# Tuning a nanobody against an archaeal peptidase S26 domain

A lone arginine stands out among the isoleucines on one face of an archaeal peptidase S26 domain-containing protein, the target in this study. It sits on a β-strand, where both its charged side chain and its backbone are available to a partner. The binder is a nanobody, and residues are numbered sequentially along each chain.

Target: MSLGFVLVEYMSTIPIRINGDSMWPTFRDGDIIECQTYVGQIVNIGDIIVFPRPNLSNSILVKRVISINNDQCIVEGDNPDPNASTDSHNFGPINISSIIAIRHTDNPV

Starting nanobody: QLQLVESGGGLVQAGGSMRLSCAASRNIGGDYVGWHRQAPGKQRELVAKIWQEVTGYADSVKGRFTISRDNTKNTVYLQMNSLKVEDTAVYYCAAVDFTELWIYWGQGTQVTVSS

Predicted complex (target, then binder):
């Protein structure tokens, strides 16, 4: 069966280069991953998002959504080493409106 | 080393129109560019964005604002129509480098909408 929106959504894929190990082993330094441009899609727990680092808004981070509360979410790197990821443990929740790009995980529920 | 300079802001009456420009110091092609705004006492928010031919808008401005680009001038525009007092803010453009994971910001341009 056809999925809706095969048109614009597939054409809006952004190649993102992974820097560093915070998403290890899911992604490795230098990996190119494809994300959709964020244009207000529903954000789900387990999605990977690309967003400006809070309070240092020149840096962009790639992290996994761990929880969602209203217009904010908690993000973490996948790397089990707590020193490998700068994420919500360091800067708290982020605003969903700040998301630049999103990569939906498969249906977890 | 990308520099962005916003221009075109100023005072306008509600219901009026204004076009902002974001001039880049080098060719930015189809690169991701966003317009953000920050009203006094509020957080900076994304208003409109463009990547290649794909555009996106905040709900508060859909139908009133249009983002576009002219690659021959290395410039991204924000056409703002039917302006409201709530649109009063400093407007910033930002360009994103997805290879280096870095945002370049302009200095901002003030837009003031009077009733």
């Amino acid at each position: 069966m056809s999925l809706g929106f095969v048109l614009v959504e597939y054409m809006s894929t952004i190649p993102i280069r992974i820097n560093g190990d915070s998403m290890w082993p899911t992604f490795r330094d230098g990996d190119i991953i494809e994300c959709q441009t964020y244009v207000g899609q529903i954000v789900n727990i387990g999605d990977i998002i690309v967003f400006p680092r809070p309070n240092l808004s020149n840096s962009i981070l790639v992290k996994r959504v761990i929880s969602i509360n209203n217009d904010q979410c908690i993000v973490e790197g996948d790397n089990p080493d707590p020193n490998a990821s700068t994420d919500s443990h360091n800067f708290g929740p982020i605003n969903i409106s700040s998301i630049i790009a999103i990569r939906h995980t498969d249906n977890p529920v | 080393q990308l520099q962005l300079v916003e221009s075109g802001g100023g005072l306008v009456q509600a219901g009026g129109s204004m076009r902002l420009s974001c001039a880049a110091s080098r060719n930015i092609g189809g690169d991701y560019v966003g317009w953000h705004r920050q009203a006094p006492g509020k957080q900076r928010e994304l208003v409109a964005k463009i990547w290649q031919e794909v555009t996106g808008y905040a709900d508060s401005v859909k139908g009133r604002f249009t983002i576009s680009r002219d690659n021959t001038k290395n410039t991204v525009y924000l056409q703002m129509n039917s302006l409201k007092v709530e649109d009063t803010a400093v407007y910033y453009c930002a360009a994103v480098d997805f290879t280096e994971l870095w945002i370049y910001w302009g200095q901002g341009t003030q837009v003031t909408v009077s009733s």

Every structure and outcome below comes from computation, with nothing measured in the laboratory.

In the starting model, the nanobody's third complementarity-determining region (CDR3) forms backbone hydrogen bonds with target Arg17, Asn58 and Ile60, and its Glu100 makes a salt bridge with Arg17. CDR1 touches target Ile100, while CDR2 lies against target Ser12, Thr13 and Ile14.

## 1. Ile103Tyr

Here Ile103Tyr sharply lowers predicted binding. In CDR3, Ile103 rests against target Pro52, Asn58 and Ile60 while its backbone hydrogen-bonds to Asn58. The tyrosine variant has no reliable modelled position on the target. A broad, rigid ring may be hard to fit here without pulling the backbones apart.

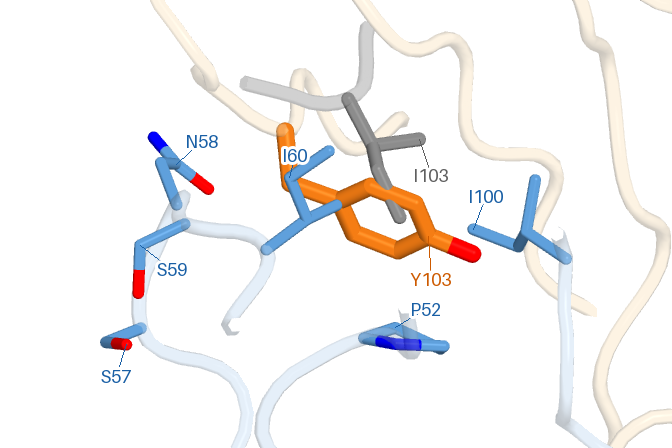
Ile103Tyr is shown with the old side chain in gray, the new one in orange, and target residues including Pro52, Asn58 and Ile60 in blue. The close-ups each come from a single predicted structure, whose polar contacts are dashed; only those that persist from model to model count as bonds in the text.

## 2. Phe98Gly+Ile103Val

The Phe98Gly+Ile103Val mutant is expected to bind far less avidly than the best design so far. Phe98 of CDR3 covers a nonpolar patch made of target Ile14, Ile16 and Ile100. Glycine removes that cover, and valine shortens the side chain facing target Pro52. No trustworthy complex emerges. Lost hydrophobic packing is a plausible cause, though neither mutation is tested alone.

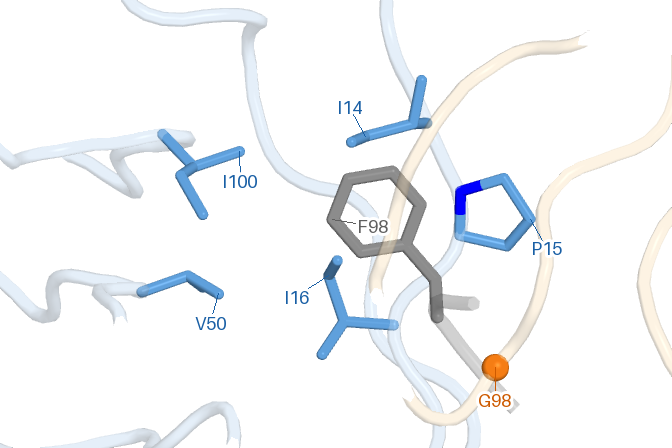
Phe98Gly is shown beside target Ile14, Ile16 and Ile100.

## 3. Phe98Gly+Thr99Leu

In the Phe98Gly+Thr99Leu variant, the binder's predicted hold on the target is much weaker. Both original CDR3 residues hydrogen-bond through their backbones to target Arg17, and Thr99 also leans against it. The variant cannot be placed with confidence. Glycine may loosen this stretch as well as removing the ring, but the leucine could contribute too.

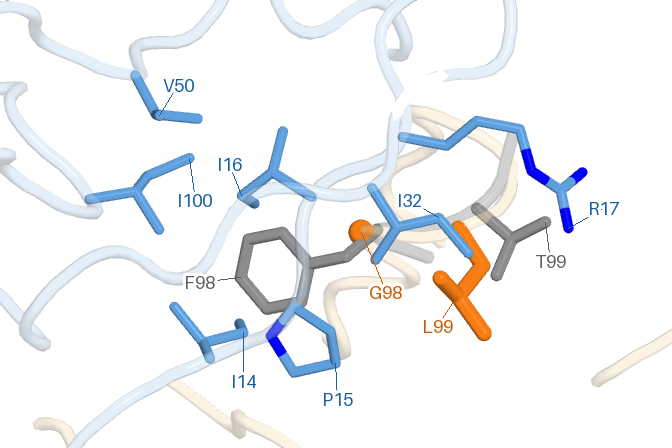
Phe98Gly+Thr99Leu appears with target Ile14, Ile16, Arg17 and Ile100.

## 4. Phe98Met+Trp102Ser

The complex formed by the target and the binder bearing Phe98Met+Trp102Ser is predicted to be far looser than with the best design so far. CDR3 gives up the aromatic groups that meet the target's isoleucine patch and Asn58, and the resulting arrangement is uncertain. Methionine is nonpolar but lacks a flat face, and serine offers little surface, so either could weaken the packing.

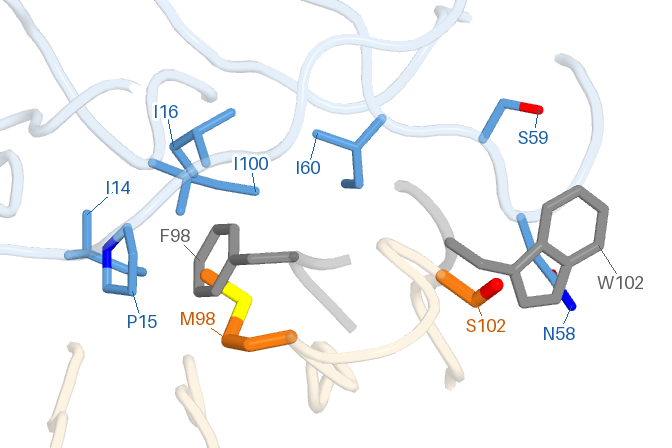
Phe98Met+Trp102Ser is drawn with target Ile14, Ile16, Asn58 and Ser59.

## 5. Leu101Ile+Ile103Leu

The Leu101Ile+Ile103Leu substitution greatly reduces predicted affinity for the target. Leu101 of CDR3 touches target Asn19 and Ile60 and pairs its backbone with that of Ile60, much as binder Ile103 pairs with Asn58. The swap preserves size and hydrophobicity but moves the branch point of each side chain. No dependable binding mode results, which suggests that shape matters at one or both positions.

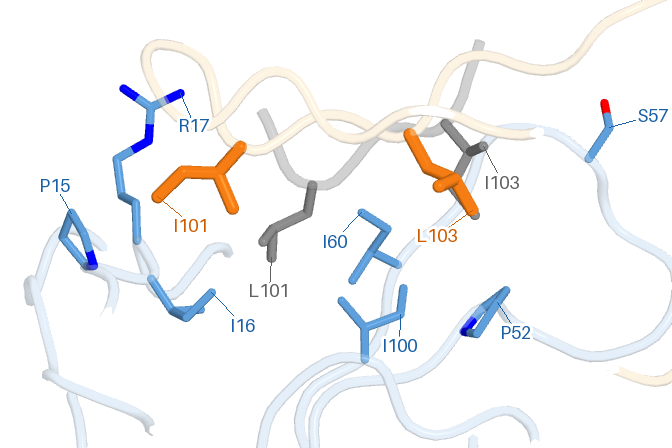
Leu101Ile+Ile103Leu is shown near target Arg17, Pro52 and Ile60.

## 6. Val96Leu+Ile103Val

With Val96Leu+Ile103Val applied, binding is expected to be greatly reduced. Both original CDR3 side chains contact target Ile60. One grows by a carbon and the other shrinks by a carbon, and the model no longer settles on a clear complex. Volume added at one position apparently cannot replace volume removed at the other.

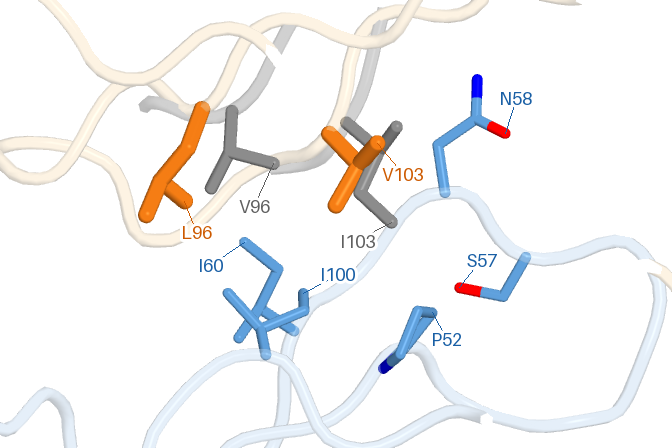
Val96Leu+Ile103Val appears beside target Pro52, Ile60 and Ile100.

## 7. Phe98Glu+Leu101Trp

Here Phe98Glu+Leu101Trp lowers computed binding steeply. Glutamate brings a charge to the position facing the target's isoleucine patch, and tryptophan brings a large ring system to the position beside target Asn19 and Ile60. The new contacts cannot be read reliably, but burying a charge and crowding a backbone pairing are both plausible penalties.

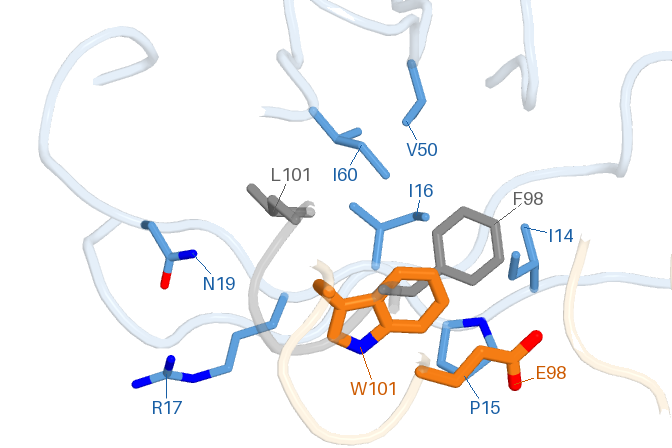
Phe98Glu+Leu101Trp is drawn with target Ile14, Ile16, Asn19 and Ile60.

## 8. Val96Trp

The Val96Trp mutant is predicted to bind less avidly than the best design so far. The compact valine in CDR3 sits against target Ile60, whereas the tryptophan variant has no convincing placement. Binder Leu101 and Ile103 also gather around Ile60, so there may be too little room for an indole ring.

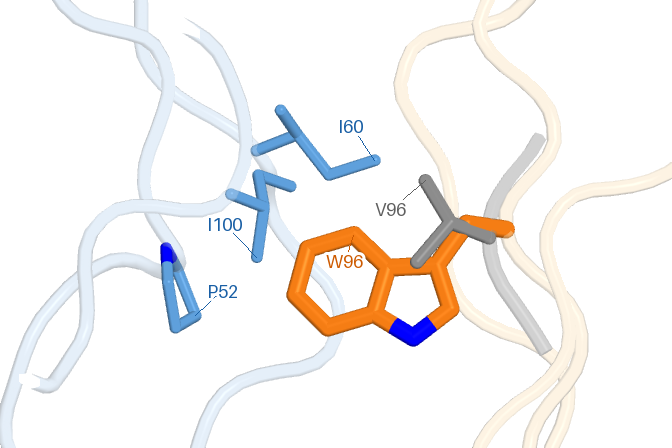
Val96Trp is shown with target Pro52, Ile60 and Ile100.

## 9. Phe98Leu+Trp102Gln

In the Phe98Leu+Trp102Gln variant, the binder's modelled hold on the target is far weaker. Leucine offers the target's isoleucine patch less surface than phenylalanine, and glutamine replaces the ring lying on target Asn58. The bound geometry is unresolved. As in variant 4, losing both CDR3 aromatics is costly, but the cost cannot be divided between them.

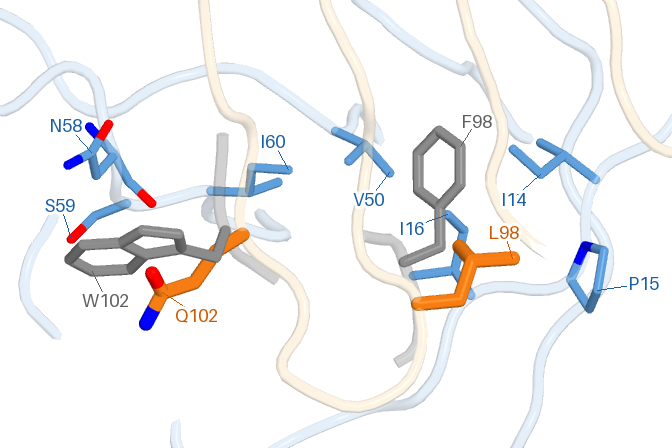
Phe98Leu+Trp102Gln appears near target Ile14, Ile16, Asn58 and Ser59.

## 10. Trp51Leu+Trp102Tyr

The complex with the binder bearing Trp51Leu+Trp102Tyr is predicted to be looser than with the best design so far. Trp51 of CDR2 spans target Ser12, Thr13 and Ile14, while Trp102 of CDR3 meets target Asn58. Both replacements are smaller and may cover less surface, although the modelled complex is too uncertain to confirm this.

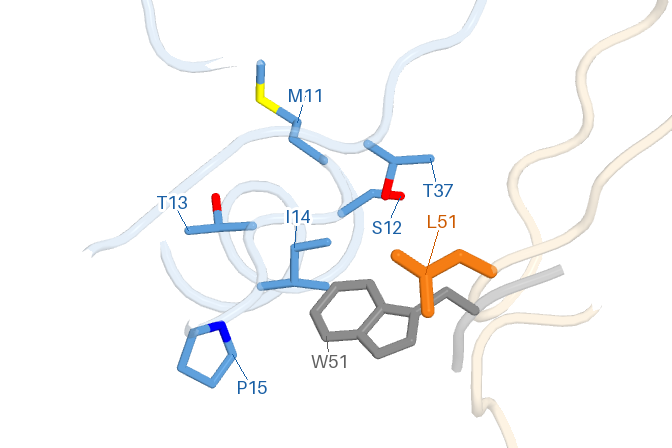
Trp51Leu is shown beside target Ser12, Thr13 and Ile14.

## 11. Trp51Tyr

The Trp51Tyr substitution enhances predicted affinity for the target. Tyrosine keeps the CDR2 contacts with target Ser12 and Ile14 and gives up the one with Thr13. Elsewhere, binder Lys49 gains a hydrogen bond to the backbone of target Ile99, and framework Gln43 loses its bond to target Asn95. The smaller ring may let CDR2 settle more comfortably against the strand. This variant becomes the best design so far.

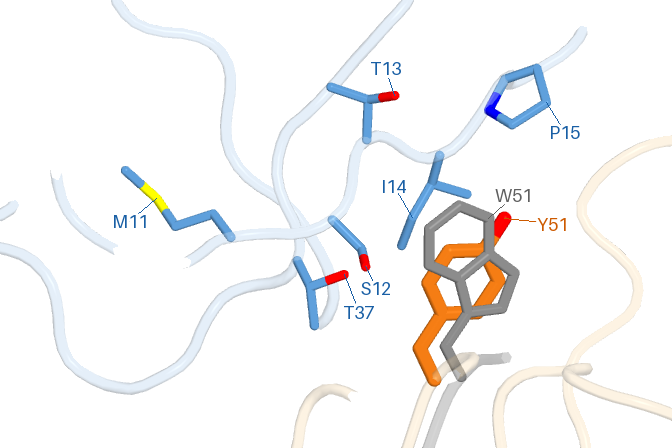
Trp51Tyr is drawn with target Ser12, Thr13, Ile14 and Thr37.

## 12. Leu101Tyr

With Leu101Tyr applied, binding is expected to be reduced. Tyrosine retains the leucine's contacts, reaches target Arg17 and Val62, and hydrogen-bonds to the Arg17 backbone. Binder Phe98 gains packing with target Val50 and Ile60, and the backbone of binder Thr99 bonds to target Asn19.

However, Phe98 loses its backbone pairing with Arg17. That pairing may be worth more than the added contacts, a reminder that a busier interface need not be a better one. Leu101 stays.

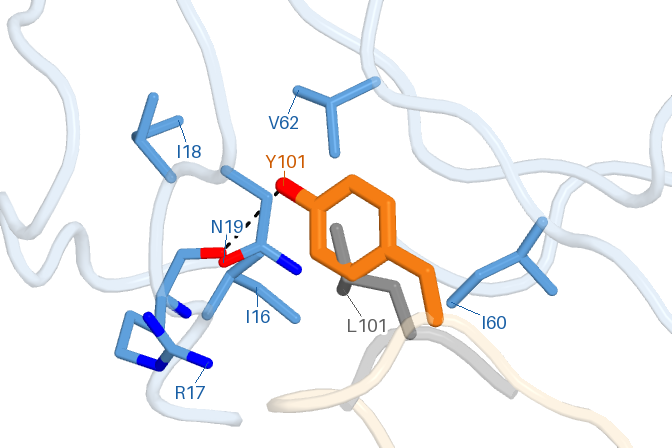
Leu101Tyr appears among target Arg17, Asn19, Ile60 and Val62.

## 13. Val54Leu+Leu101Ile

Here Val54Leu+Leu101Ile greatly lowers predicted binding. Val54 of CDR2 touches target Ser12, and Leu101 of CDR3 lies against target Asn19 and Ile60. The variant yields no credible complex. Isoleucine branches next to the backbone and might disturb the pairing with Ile60, although an effect of the longer side chain at position 54 cannot be excluded.

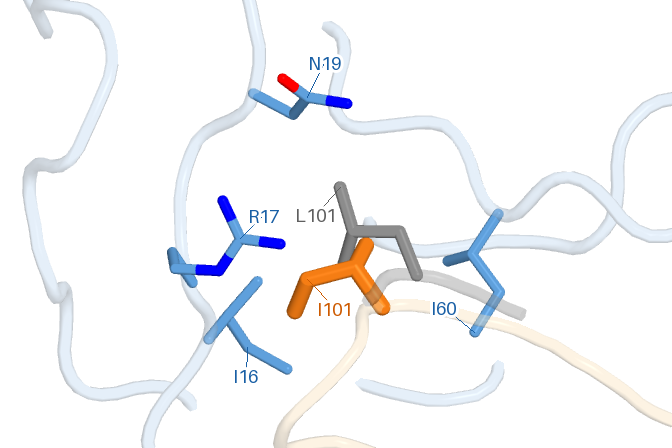
Leu101Ile is shown with target Ile16, Arg17, Asn19 and Ile60.

## 14. Val54Ile

The Val54Ile mutant is expected to bind about as well as the best design so far. Isoleucine touches target Ser12 just as valine does. This CDR2 position seems to have room for an extra carbon but to gain nothing from it, and Val54 is retained.

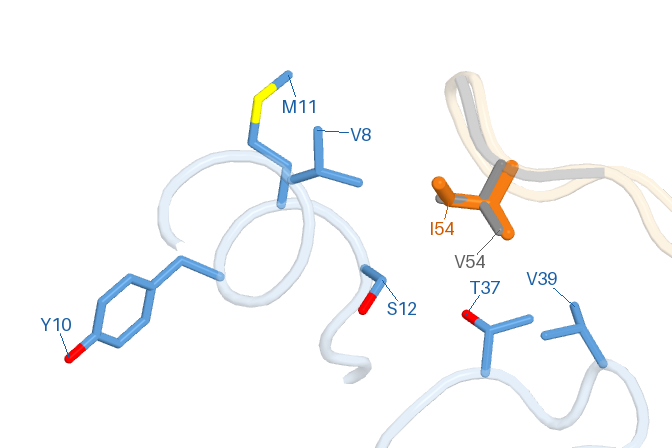
Val54Ile is drawn near target Ser12, Thr37 and Val39.

## 15. Tyr51Thr+Leu101Ile

In the Tyr51Thr+Leu101Ile variant, the binder's predicted hold on the target is much weaker. Threonine removes the CDR2 ring that meets target Ser12 and Ile14, and isoleucine alters the CDR3 branching beside target Ile60. The new interface cannot be defined. Leu101Ile has now appeared in three large losses with different partners, which casts suspicion on it without isolating its effect.

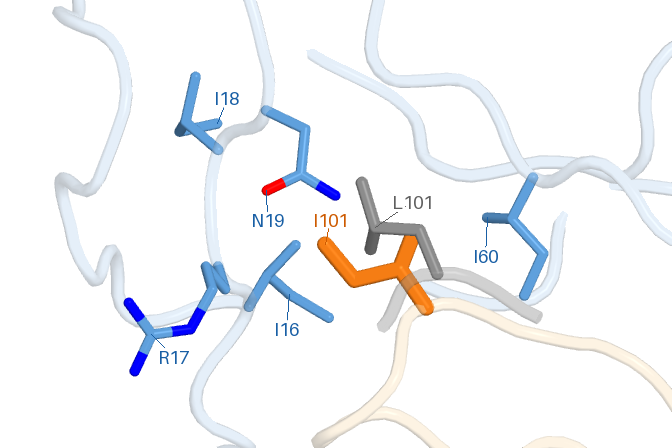
Leu101Ile appears beside target Arg17, Ile18, Asn19 and Ile60.

## 16. Tyr51Thr+Ile103Met

The complex with the binder bearing Tyr51Thr+Ile103Met is predicted to be tighter than with the best design so far. Thr51 keeps contact with target Ile14 and exchanges Ser12 for Thr37. Met103 lets go of target Pro52 but preserves the packing with Asn58 and Ile60 and the backbone bonds to Asn58.

Binder Gln52 now hydrogen-bonds to the backbone of target Thr13, perhaps because its smaller neighbor lets CDR2 approach. Binder Val54 and Trp105 gain packing with target Val39 and Ser57, respectively, while binder Thr99 loses its contacts with Arg17. Both mutations are carried forward and share the credit. Since Thr51 is acceptable here, Leu101Ile is the likelier problem in variant 15.

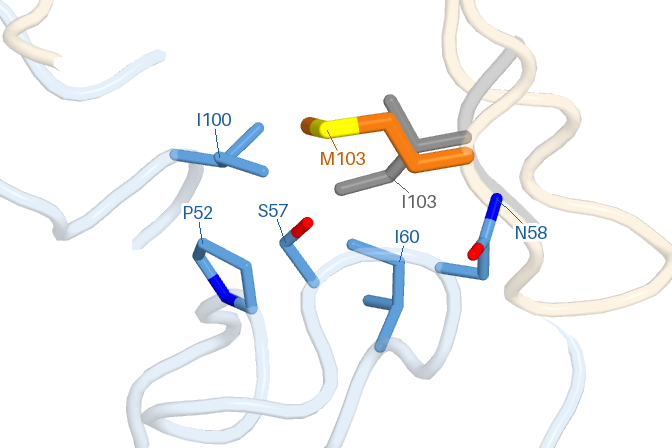
Ile103Met is shown with target Pro52, Asn58 and Ile60.

## 17. Tyr32Met+Met103Arg

The Tyr32Met+Met103Arg substitution enhances computed affinity for the target. In CDR1, methionine takes over the tyrosine's contact with target Ile100. In CDR3, Arg103 keeps the interactions with target Asn58 and Ile60, recovers Pro52, and adds a hydrogen bond to the Ser57 backbone. Arginine plausibly suits this spot because its flexible hydrocarbon stem can pack while its polar tip reaches the loop.

Binder Thr99 and Trp105 regain hydrogen bonds to target Arg17 and Ser57, respectively, whereas binder Lys49 loses its bond to target Ile99 and Val54 leaves target Val39. Both mutations are kept, with their separate effects unknown.

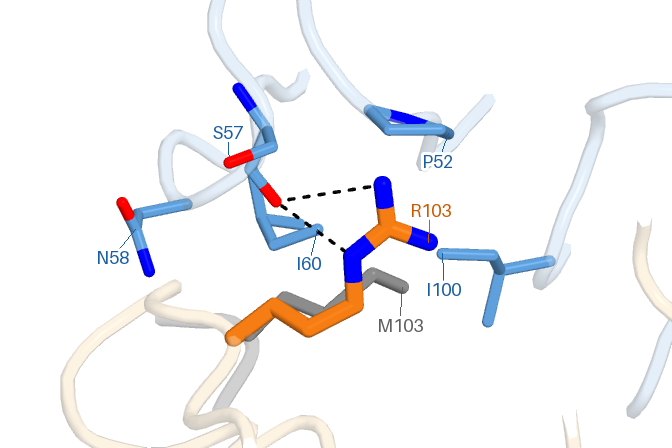
Met103Arg is drawn beside target Pro52, Ser57, Asn58 and Ile60.

## 18. Met32Ile+Thr51Tyr

With Met32Ile+Thr51Tyr applied, predicted binding is reduced. Ile32 touches target Ile14 as well as Ile100. Tyr51 keeps target Ile14, trades Thr37 for Ser12, and hydrogen-bonds to the Thr13 backbone. Meanwhile, binder Gln52 loses its own bond to Thr13 and its packing with Ile14, and binder Thr99 loses its bond to target Arg17.

Tyrosine improves on tryptophan in variant 11, but here it may displace a neighbor that threonine accommodates. Ile32 could also be responsible, and neither mutation is kept.

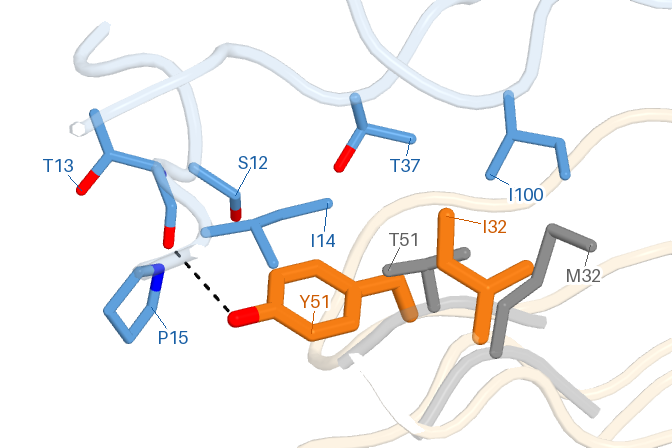
Met32Ile+Thr51Tyr appears with target Ser12, Thr13, Ile14, Thr37 and Ile100.

## The resulting design

Variant 17 is the best overall. It differs from the start by Tyr32Met+Trp51Thr+Ile103Arg and is predicted to bind far better, with a confidently modelled interface.

Final nanobody: QLQLVESGGGLVQAGGSMRLSCAASRNIGGDMVGWHRQAPGKQRELVAKITQEVTGYADSVKGRFTISRDNTKNTVYLQMNSLKVEDTAVYYCAAVDFTELWRYWGQGTQVTVSS

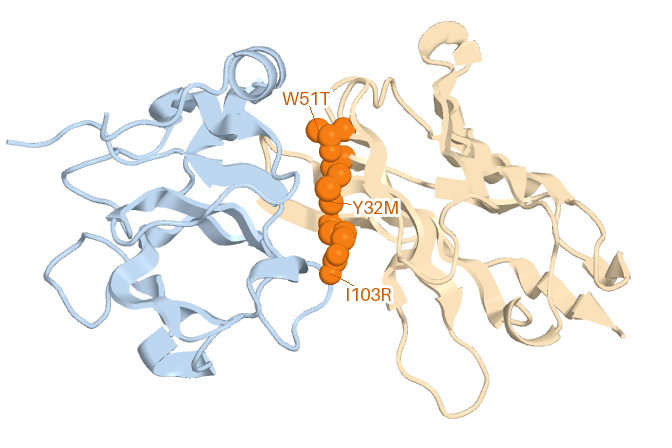
The whole final complex is shown with the target in pale blue, the binder in pale orange, and side chains that differ from the start as orange spheres.

## What this target wants from a binder

The predictions favor a CDR3 whose backbone pairs with target Arg17, Ile60 and Asn58 through binder positions 98, 101 and 103. The preferred side chains are phenylalanine at 98 over the isoleucine patch, leucine at 101 and a compact valine at 96 against Ile60, and tryptophan at 102 along Asn58 and Ser59. Support for the two aromatics comes only from paired mutations. At binder position 103, the best design uses arginine, which both packs and hydrogen-bonds. The starting salt bridge to target Arg17 is absent from the final model, so it appears dispensable.

Outside CDR3, the favored combination places methionine at 32 against target Ile100 and a small threonine at 51, with binder Gln52 reaching the target's Thr13 backbone. Binder position 54 accepts valine or isoleucine.

The predictions argue against bulky rings at binder positions 96, 101 and 103 and, less directly, against isoleucine at 101 or removing the ring at 98. Above all, they favor side chains that fill the available space while leaving the backbone pairing intact.